The starting design is a 113-residue nanobody that sits against a largely helical surface of a HEPN domain-containing protein from unclassified Anaerolineae. All structures and binding outcomes here are computed, and none has been measured experimentally. Residues are numbered sequentially along each chain, not by an antibody scheme.

Target sequence: MINIEKHVAYWRDTATKDLQFAERLINRDQEIAYGLFFVHLSLEKAIKAHVCKQTKQIPPRIHNLLALAKLGEVGLSQEQRDYCTKMNLYNIEGRYPDMYFPQPSLEKAQEYLATAKEMITWLLNQL

Starting nanobody: QVQLQESGGGLVQAGGSLRLSCAASGNSISYDVMGWYRQAPGKEREFVAAISSDGRTVYADSVKGRFTISRDNAKNTVYLQMNSLKPEDTAVYYCASNNGGYWGQGTQVTVSS

Computed backbone of the complex, before any changes:
Amino acid sequence: MINIEKHVAYWRDTATKDLQFAERLINRDQEIAYGLFFVHLSLEKAIKAHVCKQTKQIPPRIHNLLALAKLGEVGLSQEQRDYCTKMNLYNIEGRYPDMYFPQPSLEKAQEYLATAKEMITWLLNQL
Amino acid sequence: QVQLQESGGGLVQAGGSLRLSCAASGNSISYDVMGWYRQAPGKEREFVAAISSDGRTVYADSVKGRFTISRDNAKNTVYLQMNSLKPEDTAVYYCASNNGGYWGQGTQVTVSS
Repeated sequence: MINIEKHVAYWRDTATKDLQFAERLINRDQEIAYGLFFVHLSLEKAIKAHVCKQTKQIPPRIHNLLALAKLGEVGLSQEQRDYCTKMNLYNIEGRYPDMYFPQPSLEKAQEYLATAKEMITWLLNQL
Repeated sequence: QVQLQESGGGLVQAGGSLRLSCAASGNSISYDVMGWYRQAPGKEREFVAAISSDGRTVYADSVKGRFTISRDNAKNTVYLQMNSLKPEDTAVYYCASNNGGYWGQGTQVTVSS
């Protein structure tokens, strides 16, 4: 039997740690592309916590935030959907980042980070 | 309180390989993003690679295709496999954790031409 509460906690807690790492990369290291990759990953994990809770199974290995939100039955506003669509662009593969989208300014990356903090807080409070 | 200890550095000829290890003690790193940074003499510390708790990785462009980060959570250890080494890779390599953790002491990698 899968311990759903433990798996939900795993996704919730590691989403928070990924966001902390993303903030360090963006604000301290000014590694914008890598930081935004971890912004996307933190959102993915926060939504996977909902998928795990809703389906009572380990979430599938997909990275599209909107697809995951649908599986988790997370009711996103249009603004949240637009944000997730944009953040999907920063899901770069680890070892071979073949498609970097144009790097935003540091200021824009910090805006995306702040939005992610708000959305993750909103997502995690509903668990 | 996580303590990080790097090992595996040394002198190697260009084109050679090294495997760095980062052993963590005091606490589990299984939930942490773990990373490698490096600092060459007279330069700023720069990002090399990171690995998430679920095994996803990102690499600096300068090392992509040559370096592989991995983790073994059962051993509380992170690795950096460095292949096709270049003199430009000469630096002190540091392991770091994302939870406000400590940098390791660093391990020297020297690549001779």

In CDR1, the binder's Tyr31 lies across the target's Tyr10, Asp13, Thr14 and Lys17, and its Asp32 forms a salt bridge with Lys17. The binder's Val33, Ala50 and Val58 cover an aromatic patch made of the target's Phe21, Tyr34, Phe37 and Phe38. From CDR2, Ser53 and Asp54 engage the target's Lys45, while Arg56 pairs with its Glu44. Asn98 in CDR3 and the framework residues Tyr37, Phe47 and Asp61 complete the binder's side of the interface.

Round 1 examines T57Y+Y59F in CDR2, and the predicted result is a large gain in binding over the starting design. The binder's Thr57 only grazes the target's Glu93 and Gly94, whereas Tyr57 rests against Gly94, whose lack of a side chain can let a ring approach closely. Phe59 keeps the backbone hydrogen bond that Tyr59 makes to the target's Tyr34. The binder's Ser52 also gains hydrogen bonds to the target's Asp18 and Lys45, suggesting a better-seated loop, though neither edit can be credited alone. This variant becomes the current lead.

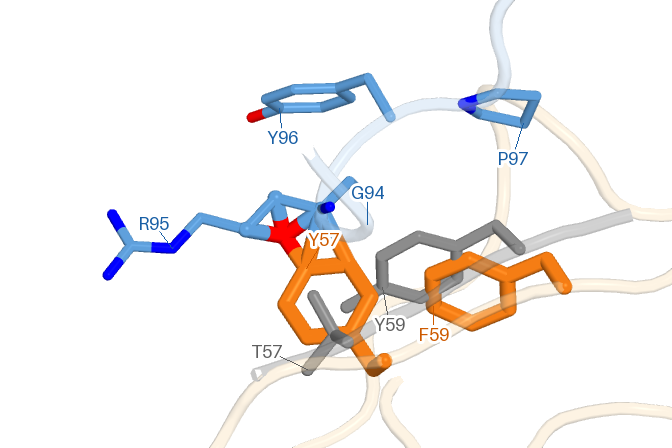
T57Y+Y59F beside the target's Gly94, Arg95 and Tyr96, with old side chains in gray, new ones in orange and target residues in blue. These views use one predicted model apiece and draw its polar contacts as dashes; a bond that most other predictions lack is treated as absent in the text.

The D32Y+S52K variant of round 2 is expected to bind far more weakly than the current lead, and it has no reliable pose. Tyr32 lacks the charge that pairs Asp32 with the target's Lys17. Lys52 replaces a small hydroxyl group between the target's Asp18 and Lys45 with a long cation, which may be both crowded and repelled by Lys45. Neither edit is kept.

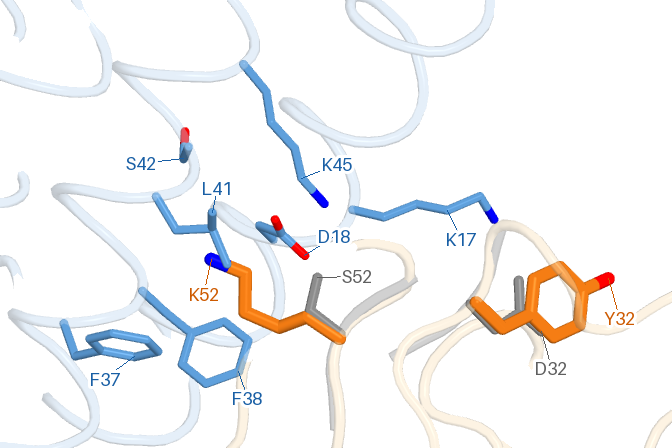
D32Y+S52K laid onto the earlier design's pose, with the target's Lys17, Asp18, Phe38 and Lys45.

With Y31R+Y57V in round 3, predicted binding strength falls steeply. Arg31 forms a salt bridge with the target's Asp13 and still touches Thr14, but gives up the tyrosine's packing on Tyr10 and Lys17. Val57 scarcely reaches the target's Gly94, and the binder's Ser52 loses its hydrogen bonds. The new ion pair apparently cannot offset these losses, and the current lead stands.

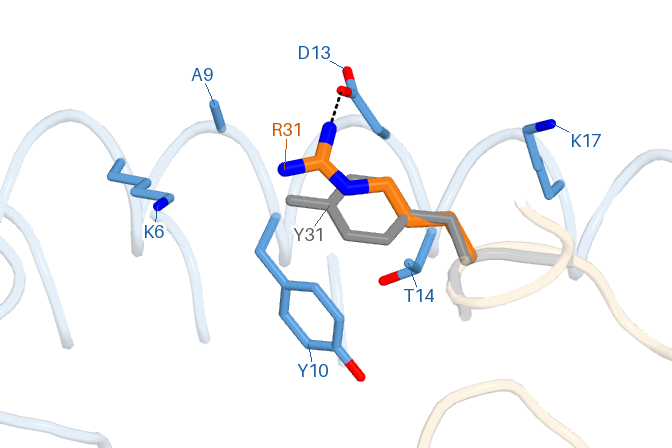
Y31R with the target's Tyr10, Asp13, Thr14 and Lys17.

In terms of computed binding, R56S+Y57T in round 4 is a long step backward, leaving the placement uncertain. In the current lead, Arg56 lies along the target's Leu41, pairs with Glu44 and hydrogen-bonds to His63. Serine has neither the reach nor the charge for this. Since Thr57 is compatible with a pose in the starting design, suspicion falls mainly on the loss of the arginine.

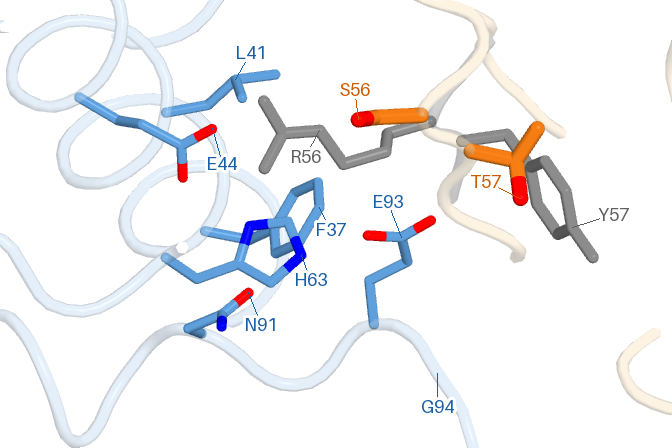
R56S+Y57T near the target's Leu41, Glu44, His63 and Gly94.

Round 5 tests V33H+R56N, and the prediction is a heavy loss relative to the current lead, with no dependable pose. Val33 fits against the target's Asp18, Phe21 and Phe38, a mostly nonpolar spot that may not suit a larger, polar histidine. Asn56 can form hydrogen bonds but cannot replace the salt bridge to the target's Glu44. Either edit could be responsible.

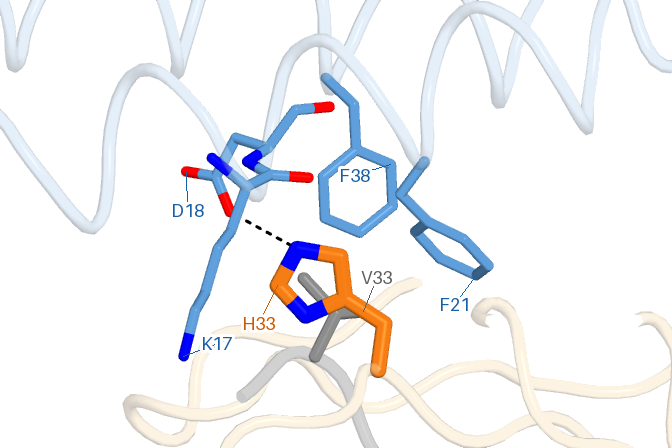
V33H among the target's Lys17, Asp18, Phe21 and Phe38.

A50V+Y57W, in round 6, is expected to show much weaker binding, and the model cannot place it with confidence. Both edits enlarge a side chain already in contact: Ala50 touches the target's Phe21, and Tyr57 its Gly94. Crowding at one or both sites is a plausible cause, and the current lead is retained.

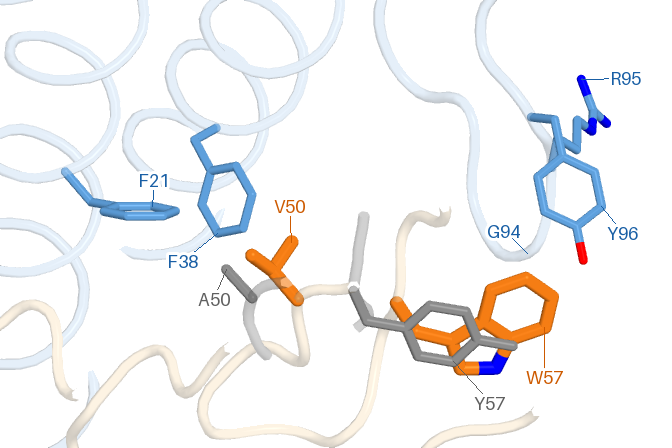
A50V+Y57W with the target's Phe21, Phe38, Gly94 and Tyr96.

For Y31F+S52R in round 7, the modelled strength of binding shrinks sharply and no clear pose emerges. Phe31 retains the ring that lies over the target's Tyr10 and Thr14, losing only a hydroxyl. Arg52 is the more drastic edit, again putting a long cation where serine bridges the target's Asp18 and Lys45, so it is the likelier cause.

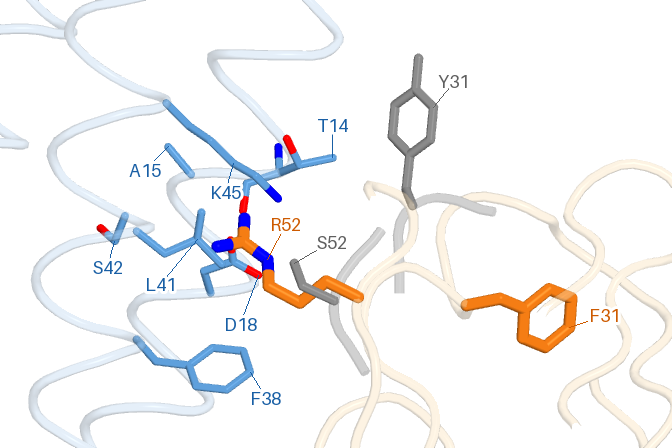
Y31F+S52R laid onto the earlier design's pose, with the target's Thr14, Asp18, Phe38 and Lys45.

Round 8 brings Y31T+F59W, a predicted improvement in binding over the current lead. Thr31 keeps the packing on the target's Tyr10 and Thr14, gives up Asp13, and hydrogen-bonds to Lys17. Trp59 trades the backbone bond to the target's Tyr34 for contact with Gly94, while the binder's Phe47 and Asp61 also lose contacts with Tyr34. The bond to Lys17 may help, but this mixed exchange does not fully explain the gain. Both edits enter the current lead.

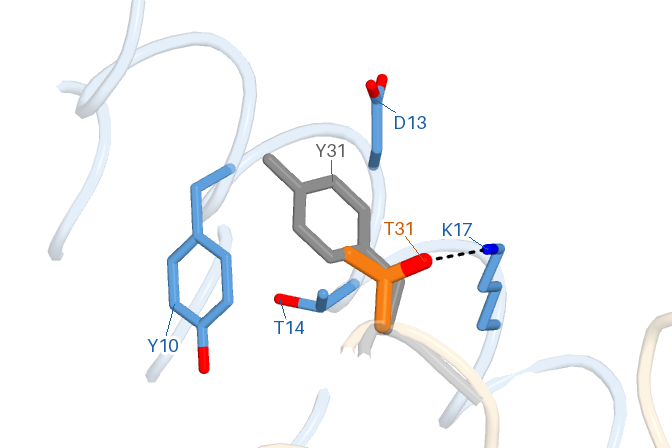
Y31T with the target's Tyr10, Asp13, Thr14 and Lys17.

Round 9 examines R56E+N98G, for which the computed result is a large loss of binding. Glu56 still lies on the target's Leu41 and Glu93, but it drops the bond to His63 and sets a negative charge near Glu44 and Glu93, where repulsion is likely. Gly98 all but abandons the asparagine's contacts with the target's Phe21 and Arg24. Gains elsewhere, including a hydrogen bond from the binder's Tyr37 to the target's Asp29, apparently do not compensate.

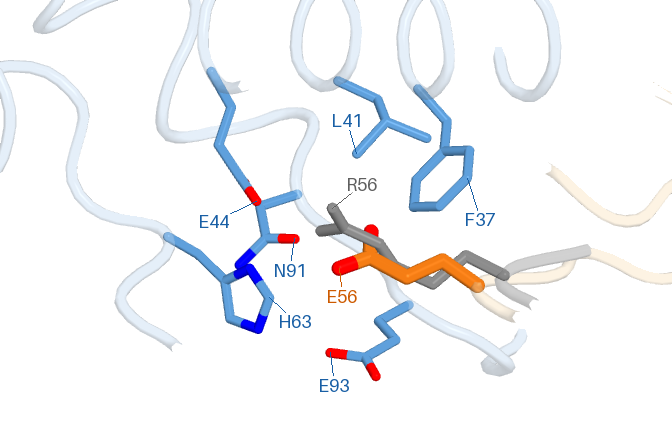
R56E near the target's Leu41, Glu44, His63 and Glu93.

The S53R+R56E variant of round 10 is likewise predicted to bind far more weakly than the current lead, this time without a trustworthy pose. Ser53 hydrogen-bonds to the target's Tyr10 and Lys45, and arginine would bring bulk and like charge beside that lysine. Because Glu56 still allows a pose in round 9, Arg53 probably adds damage of its own.

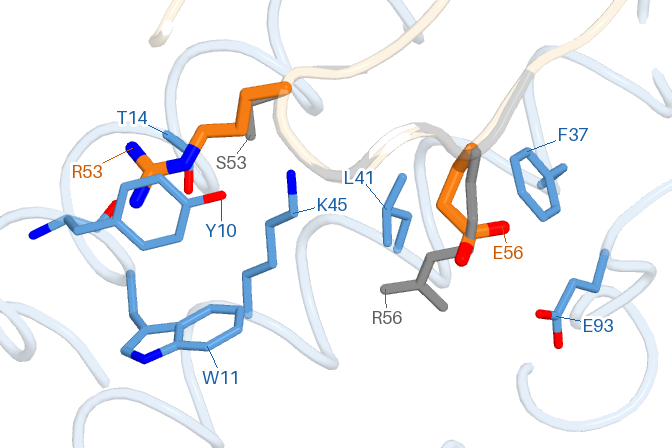
S53R+R56E laid onto the earlier design's pose, with the target's Tyr10, Leu41, Lys45 and Glu93.

With T31S+R56D in round 11, predicted binding drops far below the current lead and the pose becomes doubtful. Ser31 keeps a hydroxyl but lacks threonine's methyl group, which may help it pack on the target's Tyr10 and Thr14. Asp56 is short and bears the same charge as the target's Glu44, making it the more probable culprit.

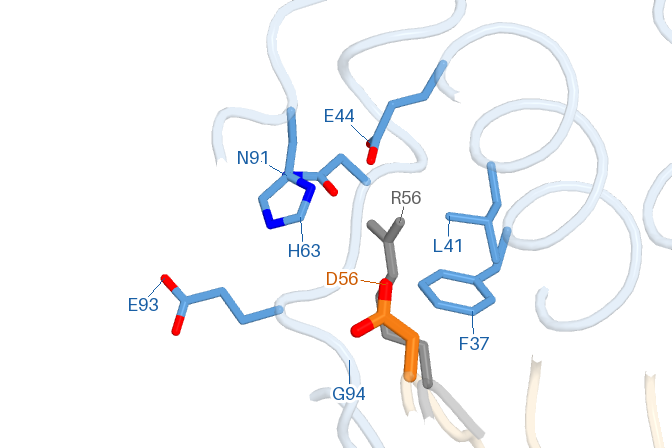
R56D near the target's Phe37, Leu41, Glu44 and His63.

In modelled binding, T31M+V58L in round 12 is a major setback, with no convincing placement. Methionine cannot reproduce the hydrogen bond from Thr31 to the target's Lys17. Leu58 remains hydrophobic, but its longer, differently branched side chain may fit poorly where valine nests among the target's Tyr34, Phe37 and Phe38. The two effects cannot be separated.

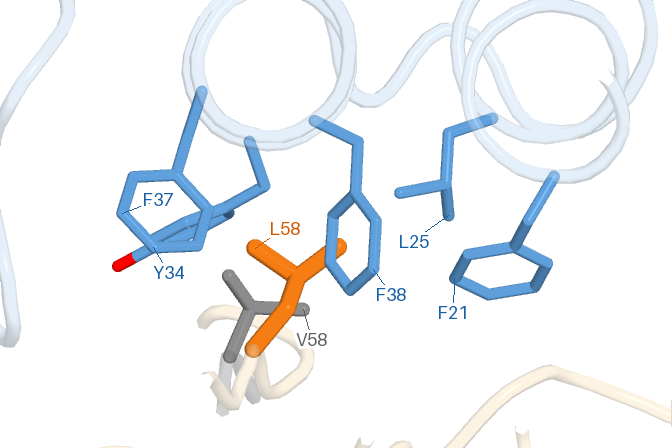
V58L laid onto the earlier design's pose, with the target's Tyr34, Phe37 and Phe38.

Round 13 tests T31S+S53D, and the prediction is much poorer binding and an unresolved pose. Asp53 might seem a natural partner for the target's Lys45, so charge alone does not explain the result. Serine's small hydroxyl may simply fit better between the target's Tyr10 and Lys45, although the trimming of Thr31 could also contribute.

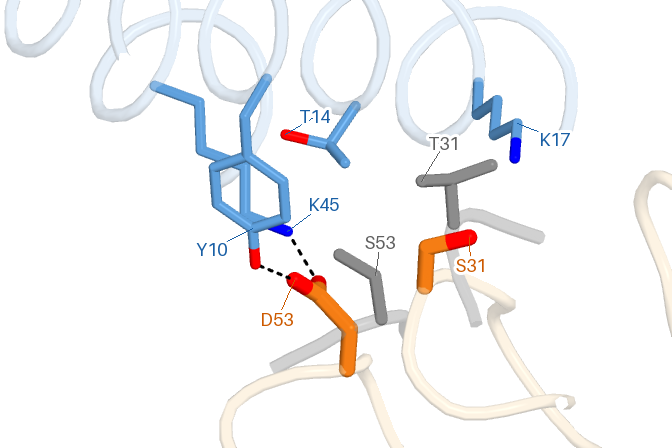
T31S+S53D with the target's Tyr10, Thr14, Lys17 and Lys45.

D54Y+R56V, in round 14, is expected to bind far less well than the current lead and also lacks a reliable pose. By this stage Asp54 only brushes the target's Tyr10, Leu41 and Lys45, so tyrosine displaces little direct contact but adds bulk. Val56 cannot supply the arginine's polar bonds to the target's Glu44 and His63, which probably matters more.

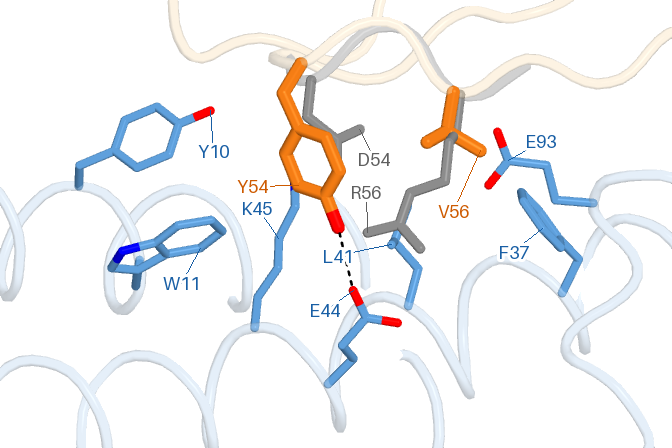
D54Y+R56V near the target's Tyr10, Leu41, Glu44 and Lys45.

For W59S+N99D in round 15, the predicted strength of binding grows. Ser59 leaves the target's Gly94 and restores the backbone bond to Tyr34, an interaction that needs no large side chain. In CDR3, Asp99 exchanges the asparagine's hydrogen bonds to the target's Gln20 and Lys17 backbone for a salt bridge with Lys17, while the binder's Asp32 loses its own. The binder's Tyr37 and Asn98 gain hydrogen bonds to the target's Asp29 and Lys17 backbone, respectively. The benefit may lie in this wider rearrangement, and both edits are carried forward.

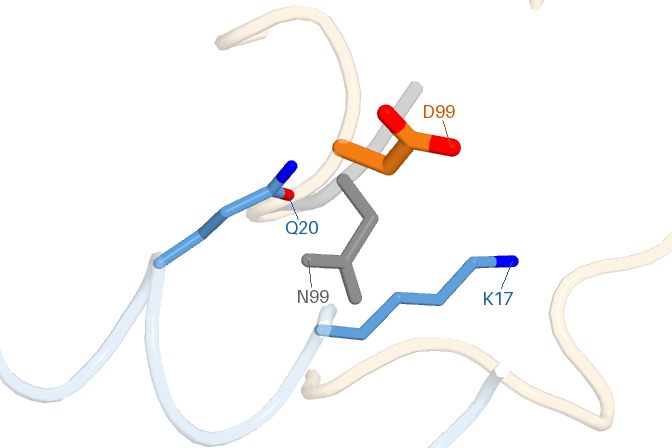
N99D with the target's Lys17 and Gln20.

S59P+N98L, in round 16, is a large step backward in predicted binding. Pro59 preserves the backbone bond to the target's Tyr34, though it may strain the chain. Leu98 still touches the target's Phe21 but loses the asparagine's hydrogen bonds to Arg24 and the Lys17 backbone. Those bonds may be what matters, since the return of the binder's Asp32 salt bridge does not rescue the variant.

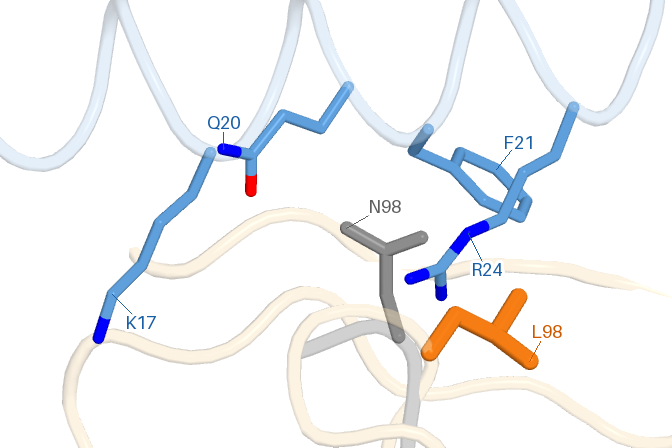
N98L with the target's Lys17, Gln20, Phe21 and Arg24.

Round 17 examines S52Q+G101E, and the computed result is a severe loss relative to the current lead, with no secure pose. Gly101 hardly contacts the target's Arg24, and any attraction that glutamate offers there is insufficient. Gln52 is neutral, unlike the lysine and arginine tried earlier, which suggests that size is their shared problem between the target's Asp18 and Lys45. Each, however, is accompanied by another edit.

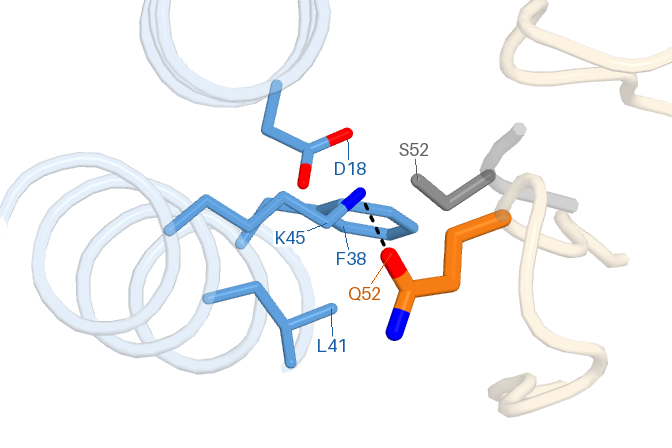
S52Q among the target's Asp18, Phe38, Leu41 and Lys45.

The best design overall is therefore that of round 15, which differs from the start by Y31T+T57Y+Y59S+N99D. It has a confidently modelled interface and is predicted to bind far better than the starting nanobody.

Final nanobody: QVQLQESGGGLVQAGGSLRLSCAASGNSISTDVMGWYRQAPGKEREFVAAISSDGRYVSADSVKGRFTISRDNAKNTVYLQMNSLKPEDTAVYYCASNDGGYWGQGTQVTVSS

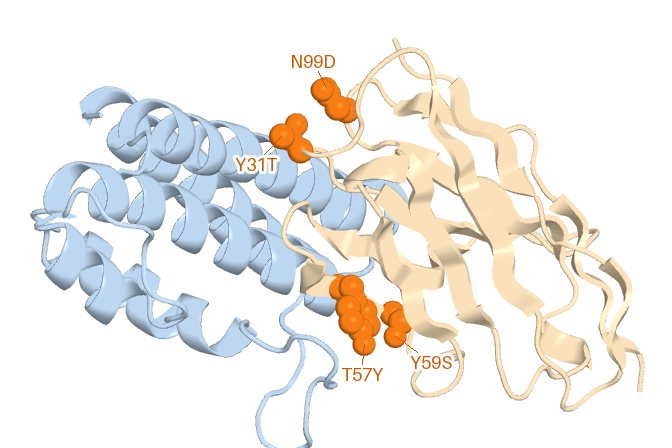
The whole final complex, with the target in pale blue, the binder in pale orange and side chains that differ from the start as orange spheres.

Although the paired edits leave individual contributions uncertain, the predictions favor a consistent pattern. The target's aromatic patch suits compact nonpolar side chains at binder positions 33, 50 and 58, flanked by the binder's Tyr37 and Phe47. Its Asp18, Lys45 and Tyr10 suit small hydroxyl groups, supplied by Ser52 and Ser53. Its Leu41, Glu44 and His63 call for the length and positive charge of Arg56, despite the nearby target Lys48. Its Lys17 is well served by the binder's Thr31, Asn98 and Asp99. Tyrosine is the best-supported choice at binder position 57, although it is not among the final design's main contacts, while position 59 accepts both large and small side chains. The predictions argue against enlarging binder residues 33, 50, 52, 53 or 58, replacing Arg56 with anything short or acidic, and stripping the polar side chain from Asn98.